Reviewing a minibinder against a rubrerythrin diiron-binding domain

This site posed a problem of mixed chemistry: a largely helical surface on which phenylalanines and leucines lay among amides, acids and arginines. A binder had to cover the nonpolar groups while leaving the polar ones with partners or water. The target was a rubrerythrin diiron-binding domain-containing protein from unclassified Acidobacteriota. All structures and binding effects here were computed, and would need experiments to confirm them.

Target sequence: MAEIQSVLRPLEQFERLMHEIYNELADAFVEDAEAAGLFSRLAFEEDSHLRQVQFLRRLVRQNTAHFGNVEIDLDVLMREVEELERALEAARRFSLHEALVIAIQFEGGVAELHARQAIAKANPDVARTLGNLHAGDERHRNALIELASRRGFRTS

Starting binder sequence: SSESEIRNLRNIVKFALRILEEKQKDGGGNEEQEEFVREIRERAKKAKSEDELFELIEEVLDFLDR

Modelled complex:
């Protein structure tokens, strides 16, 4: 069992790193209007998710006793965050093919989803908000796969 | 897309107001807090953009920090 803040903190880091990675990719591929446009849109959407998690963290701080403990294996989430940190460090060096493979992998990762589901299960008051954030991940992944397909890149 | 994000942000506003109302019961509510809650609820219903809703959430959190 983990206190809700100990789960929300790495979840915020996940959203922030996704936002930063997409911004770096948009800049790195600025000469490719289609790719830069996609990465910029994804960065914008991840910023909204980041701000929503930040708001939830502030709300929890205002009334911590209202929120139940969460059943989760934080090591899995923390390892995904570490992978994102390494990807951010390398973001300006990726080829477009590498960038798409990495982005698709992160958008398809289950640790973030499981963290949101675990929080929502223990805290029904936030369940709708956290559950709805996942719906965008499928759309993101599909857009990345579609671009890779148009460019003839394998992504599996 | 942005419609689902707007719904999510409205839900966060509602959640923040519920926390404010719970603290109001503990400390004794006052007319200023009740008017603030009514105002924010009305603005959240009318809000059409994420930016408007982000502003509302910030206002509620600032009120809570007082």
């Amino acid at each position: 069992m983990a206190e809700i803040q100990s789960v929300l903190r790495p979840l915020e880091q996940f959203e922030r790193l996704m936002h930063e990675i997409y911004n770096e990719l948009a800049d790195a591929f600025v000469e490719d209007a289609e790719a830069a446009g996609l990465f910029s849109r994804l960065a914008f959407e991840e910023d909204s998710h980041l701000r929503q998690v930040q708001f939830l963290r502030r709300l929890v701080r205002q009334n911590t006793a209202h929120f139940g403990n969460v059943e989760i294996d934080l090591d899995v989430l923390m390892r995904e965050v570490e992978e994102l940190e390494r990807a951010l460090e390398a973001a300006r060096r990726f080829s477009l093919h590498e960038a798409l493979v990495i982005a698709i992998q992160f958008e398809g990762g289950v640790a973030e989803l499981h963290a949101r589901q675990a929080i929502a299960k223990a805290n029904p008051d936030v369940a709708r908000t956290l559950g709805n954030l996942h719906a965008g991940d499928e759309r993101h992944r599909n857009a990345l796969i579609e671009l890779a397909s148009r460019r003839g890149f394998r992504t599996s | 897309s942005s419609e689902s994000e707007i719904r999510n942000l409205r839900n966060i506003v509602k959640f923040a107001l519920r926390i404010l109302e719970e603290k109001q019961k503990d400390g004794g509510g006052n007319e200023e807090q009740e008017e603030f809650v009514r105002e924010i609820r009305e603005r959240a219903k009318k809000a059409k953009s994420e930016d408007e809703l982000f502003e509302l959430i910030e206002e509620v959190l600032d009120f809570l920090d007082r």

The 66-residue binder met the target with its first and third helices. Each candidate was compared with the parent sequence, the best design up to that point. Substitutions always refer to the binder.

What glutamate 5 to arginine, glutamate 22 to isoleucine and lysine 23 to arginine did together was reduce predicted binding. The original first-helix residues had hydrogen-bonded to target Ser48, His49 and Gln52 at one end and Gln62 and Asn63 at the other. The candidate could not be placed reliably, so no single cause emerged.

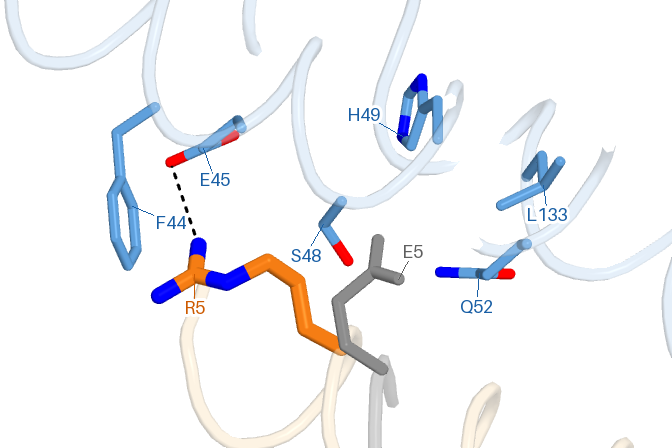
Glutamate 5 to arginine near target Ser48, His49 and Gln52, with the old side chain gray, the new one orange and target residues blue. The close-ups each come from a single predicted structure, whose polar contacts are dashed; a bond that most other predictions lack is treated as absent in the text.

The model said asparagine 8 to threonine, phenylalanine 54 to isoleucine and leucine 64 to threonine left the interface about as strong. Binder position 8 traded its hydrogen bond with target Asn132 for packing against Gln52. Binder Ile54 still met target Arg51 and Phe55 but not Ser48, and binder Thr64 stayed against target Gln62. The parent was kept.

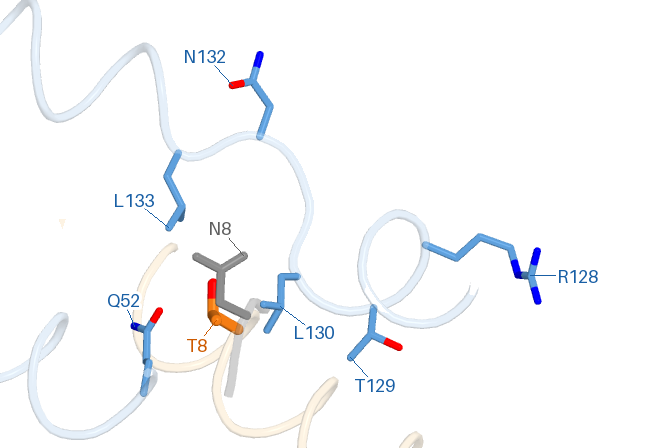
Asparagine 8 to threonine near target Gln52 and Asn132.

When phenylalanine 15 to histidine and glutamate 58 to glutamine entered the parent sequence, predicted binding declined. Binder Phe15, on the first helix, had lain against target Leu56, Leu59, Phe67, Asp125 and Val126; the more polar histidine reached only Asp125. On the third helix, the neutral glutamine gave up a salt bridge to target Arg58, which binder Asp65 took over. Either loss could have mattered.

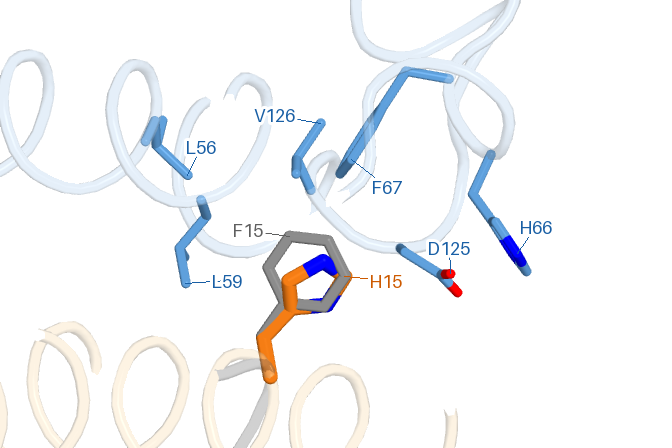
Phenylalanine 15 to histidine among target Leu56, Leu59, Phe67 and Asp125.

For leucine 61 to tyrosine, the computed verdict was severe impairment. This third-helix leucine had fitted against target Phe55, Arg58 and Leu59. No dependable arrangement of the complex was found with tyrosine, perhaps because its rigid ring was too large for the space.

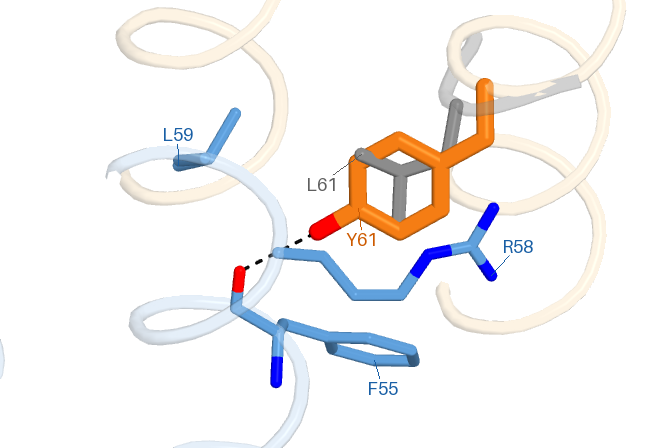
Leucine 61 to tyrosine beside target Phe55, Arg58 and Leu59.

With isoleucine 57 to alanine, the modelled complex was about as tight as before. Even a methyl group at this third-helix position touched target Phe55, and binder Phe54 gained contact with target Gln52, possibly offsetting the lost bulk. The parent stayed.

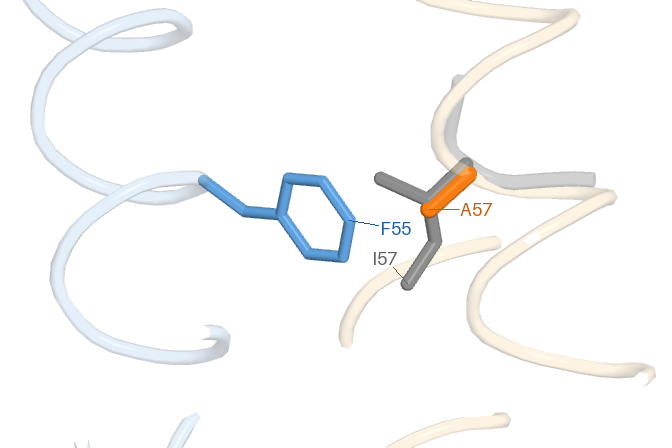
Isoleucine 57 to alanine beside target Phe55.

The candidate carrying phenylalanine 15 to asparagine, phenylalanine 54 to methionine and glutamate 58 to arginine was predicted to bind far less tightly than the parent. Its position on the target was uncertain. It had removed aromatic rings from both contacting helices and put a positive charge where glutamate had paired with target Arg58, all plausible costs.

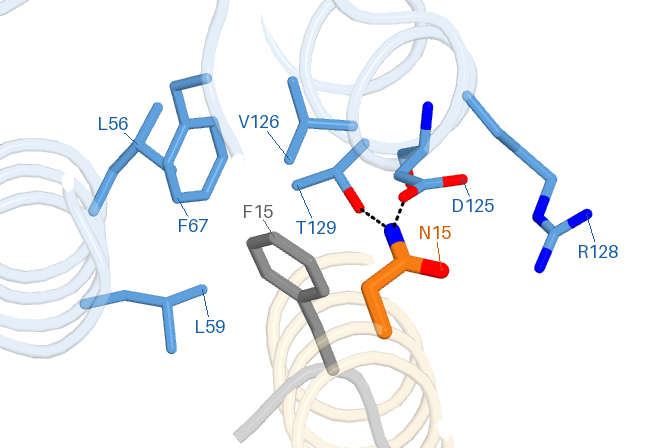
Phenylalanine 15 to asparagine near target Leu59, Phe67 and Val126.

What isoleucine 57 to valine did was leave predicted binding much as it was. Valine, one carbon shorter but similarly branched, preserved the contact with target Phe55 and was not adopted.

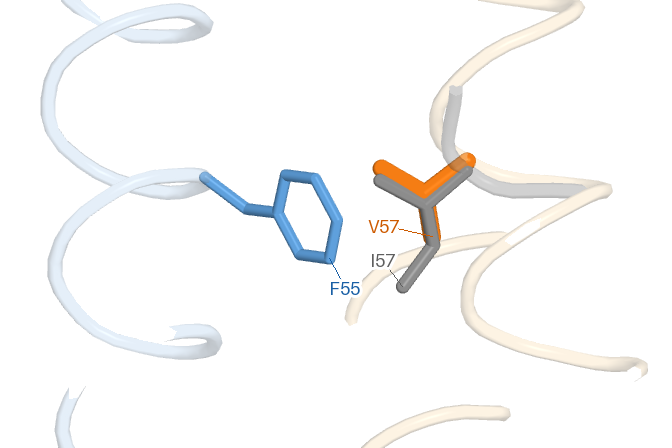
Isoleucine 57 to valine against target Phe55.

According to the model, phenylalanine 15 to glutamine with glutamate 50 to asparagine weakened the interface. Binder Gln15 hydrogen-bonded to the backbone of target Asp125 but abandoned the nonpolar patch, and binder Arg18 lost its salt bridge to Asp125. Binder Asn50 only grazed target Ser48, formerly a hydrogen-bond partner. The new polar contact probably could not repay these losses.

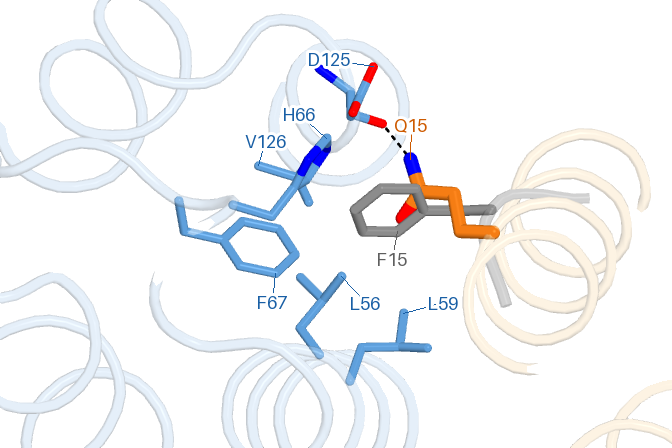
Phenylalanine 15 to glutamine near target Leu59, Phe67 and Asp125.

When leucine 64 to phenylalanine was introduced, predicted binding held steady. Both side chains rested on target Gln62 from the end of the third helix, suggesting that this polar edge offered little to a larger hydrophobic group. The parent was retained.

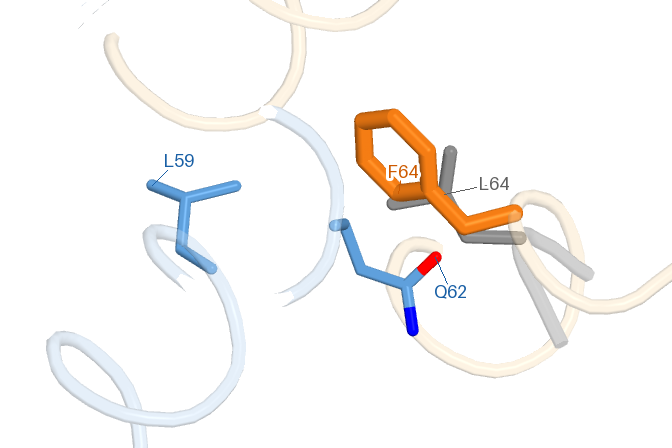
Leucine 64 to phenylalanine near target Leu59 and Gln62.

The computed verdict on leucine 61 to serine was essentially no change, and it was not kept. Serine touched target Arg58 but no longer Phe55 or Leu59, while binder Ile12, Ala16 and Val60 came against target Phe55. Neighbors apparently could compensate for a small residue here, though not for the bulky tyrosine.

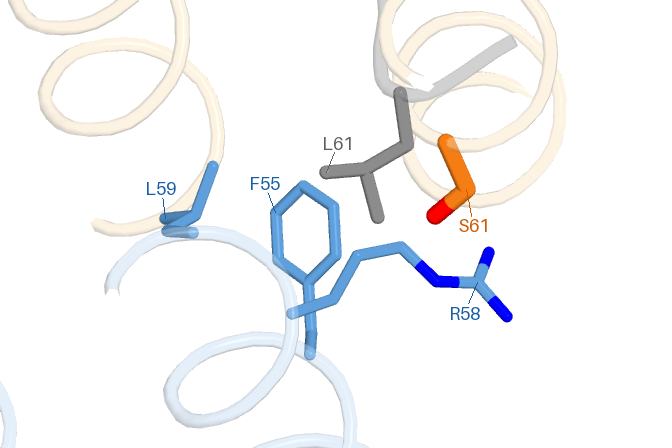
Leucine 61 to serine near target Phe55, Arg58 and Leu59.

With asparagine 11 to valine, the modelled complex was tighter. The first-helix asparagine had scarcely reached target Arg128 and Thr129, whereas valine packed against Arg128. An arginine has a nonpolar stem below its charged tip, which likely suited valine. This candidate became the parent sequence.

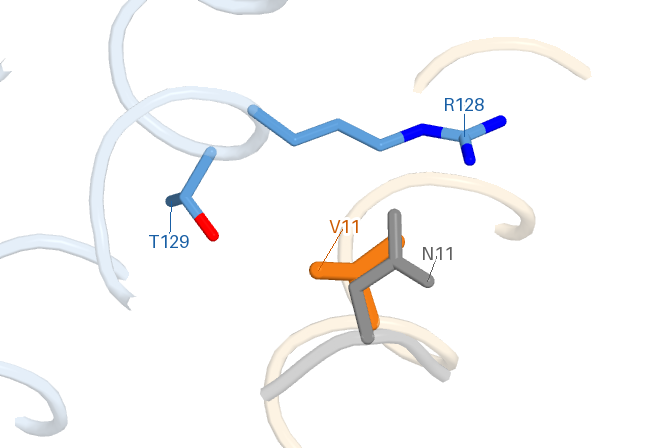
Asparagine 11 to valine beside target Arg128 and Thr129.

The isoleucine 57 to leucine candidate was predicted to bind more tightly than its parent and was carried forward. Leucine still met target Phe55. Elsewhere, binder Asp51 formed a salt bridge with target Arg51 and binder Phe54 reached target Gln52, although binder Glu5 came near the like charge of target Glu45. Since alanine and valine had made little difference, leucine's shape may have mattered more than its size.

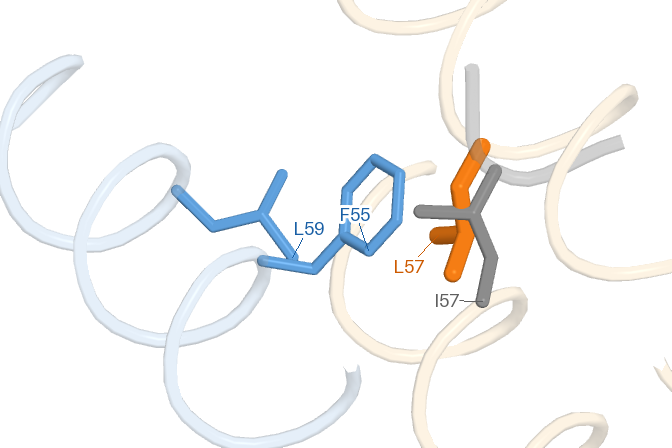
Isoleucine 57 to leucine near target Phe55 and Leu59.

What glutamate 5 to glutamine did was sharply reduce predicted binding. The amide removed the like-charge pairing with target Glu45, kept a hydrogen bond to Gln52 and exchanged one with His49 for one with Ser48. These modest changes did not explain so large a drop.

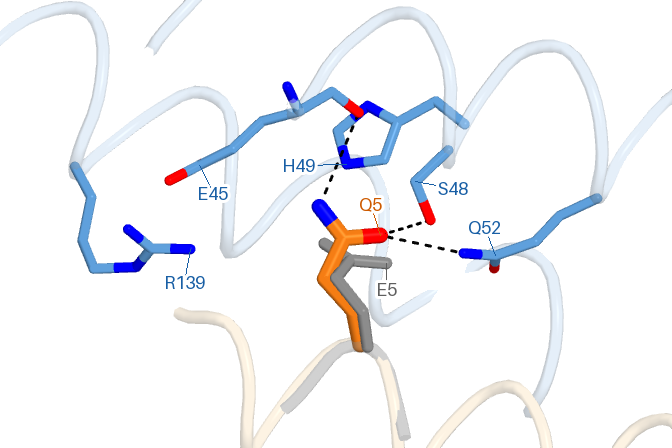
Glutamate 5 to glutamine among target Glu45, Ser48, His49 and Gln52.

The model said glutamate 5 to glutamine with leucine 57 to methionine weakened the interface. Binder Gln5 hydrogen-bonded only to target Gln52, and the flexible methionine stayed on target Phe55. Binder Ser4, Val11 and Phe54 lost their respective contacts with target Arg139, Arg128 and Phe55, which may have outweighed new packing by binder Ile12 and Ala16 on that ring.

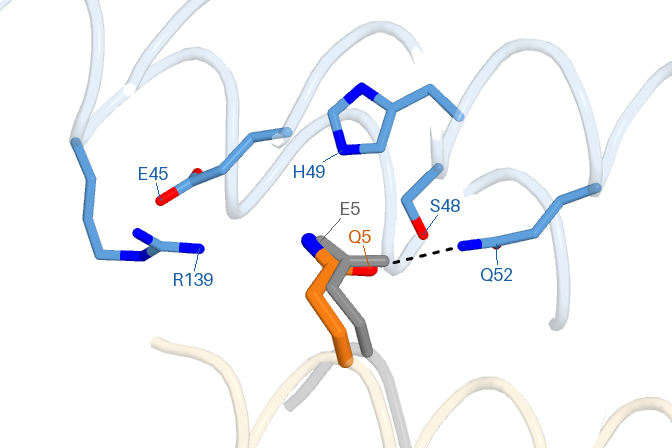
Glutamate 5 to glutamine near target His49, Gln52 and Arg139.

When serine 4 to glutamate and glutamate 5 to glutamine entered the parent together, predicted binding improved. At the start of the first helix, a hydrogen bond from position 4 to target Arg139 became a salt bridge, while binder Gln5 touched target Ser48 and bonded to Gln52. Because the glutamine alone had fared poorly, the gain pointed to binder Glu4, at least in this pairing. Both substitutions were carried forward.

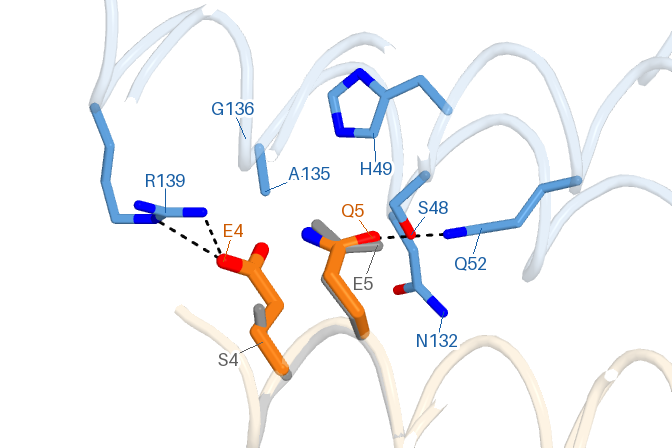
Serine 4 to glutamate and glutamate 5 to glutamine near target Ser48, Gln52 and Arg139.

For glutamate 4 to tyrosine, the computed verdict was a large impairment. Tyrosine packed against target Gly136 and Arg139 and hydrogen-bonded to Glu45, but the salt bridge was gone, as was the backbone bond from binder Ser1 to target Glu45. Charge pairing seemed to count for more here than added surface.

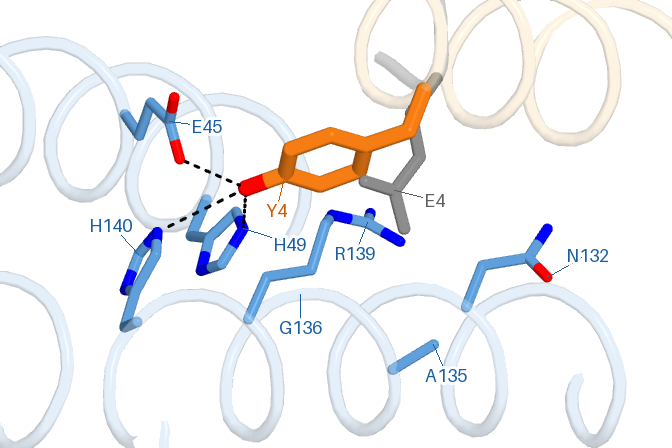
Glutamate 4 to tyrosine near target Glu45, Gly136 and Arg139.

With glutamine 5 to lysine, lysine 23 to arginine and glutamate 50 to arginine, the modelled complex was much weaker. The replaced residues had hydrogen-bonded to target Gln52, Gln62 and Ser48, respectively. No trustworthy binding geometry emerged, so repulsion from nearby target arginines remained only a possibility.

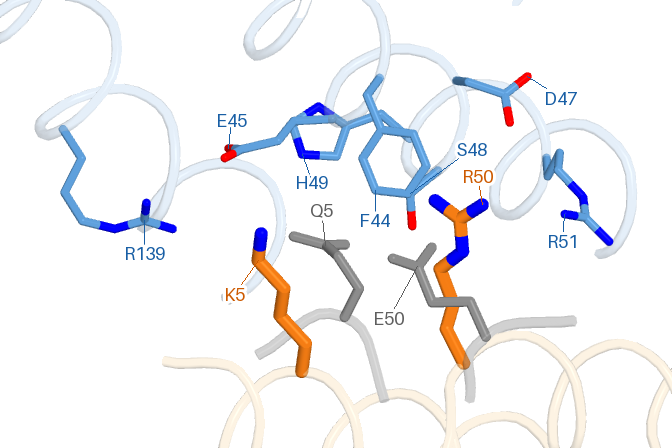
Glutamine 5 to lysine and glutamate 50 to arginine near target Ser48, Arg51 and Arg139.

The candidate with leucine 9 to isoleucine, lysine 14 to glutamate and alanine 16 to glycine was predicted to bind more tightly, and became the parent. Binder Ile9 remained on target Gln52, position 14 made no lasting contact in either form, and binder Gly16 largely withdrew from target Leu59. Binder Phe15 now also reached target Val60. The first helix may have settled better, but no substitution could be credited individually.

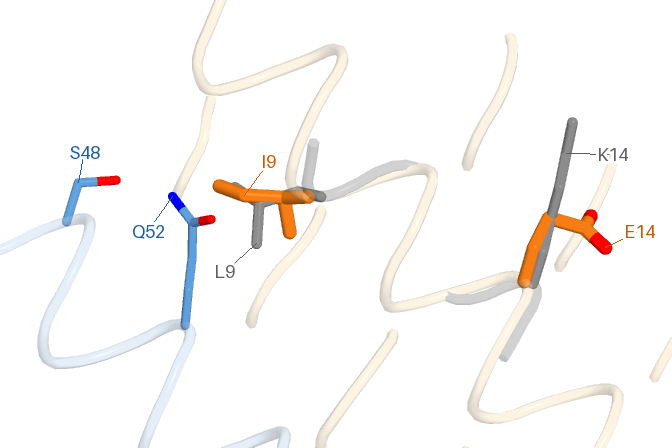
Leucine 9 to isoleucine and lysine 14 to glutamate, with target Ser48 and Gln52.

What glutamate 4 to arginine, lysine 23 to glutamate and leucine 64 to lysine did was greatly reduce predicted binding. Binder Arg4 faced target Arg139 with a like charge, and binder Glu23 lost the lysine's hydrogen bonds to target Gln62. Binder Lys64 gained a bond to target Asn63, apparently too little to compensate.

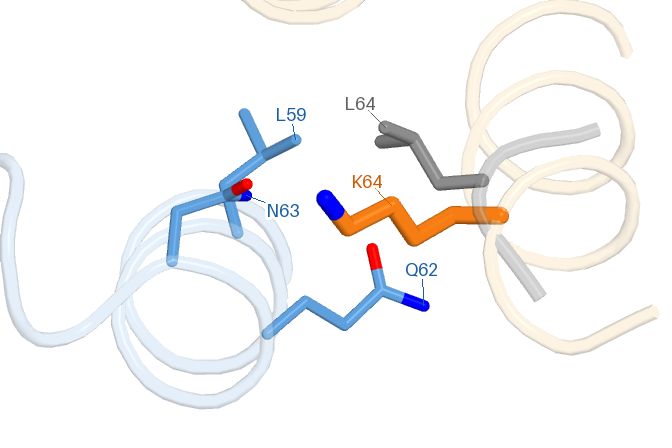
Leucine 64 to lysine near target Leu59, Gln62 and Asn63.

The best design therefore carried Glu4, Gln5, Ile9, Val11, Glu14, Gly16 and Leu57. It was predicted to bind far better than the starting design, with a confidently modelled interface.

Final binder sequence: SSEEQIRNIRVIVEFGLRILEEKQKDGGGNEEQEEFVREIRERAKKAKSEDELFELLEEVLDFLDR

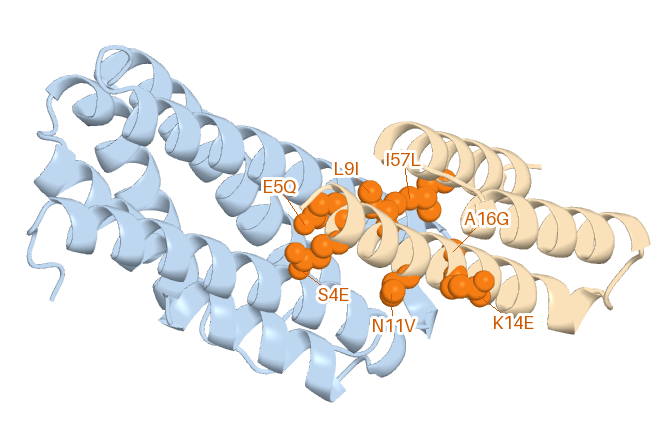
The whole final complex, with the target pale blue, the binder pale orange and side chains differing from the start as orange spheres.

The predictions favored a nonpolar center with well-matched polar edges. At the center, that meant phenylalanine at binder position 15 against target Leu56, Leu59, Val60, Phe67 and Val126, valine at 11 against target Arg128, and leucine at 57 on target Phe55, supported by binder Phe54 and Leu61. At the edges, the clearest preference was glutamate at binder position 4 opposite target Arg139. The best design also kept binder acids at 51 and 58 for target Arg51 and Arg58, and hydrogen bonds from binder Gln5, Lys23 and Glu50 to target Gln52, Gln62 and Ser48. Binder position 64 appeared permissive.

The predictions argued against tyrosine at binder positions 4 or 61, and against glutamine at 5 without the neighboring glutamate. Polar replacements for binder Phe15 and positive charges facing target arginines also looked best avoided, although they had been tried only alongside other substitutions.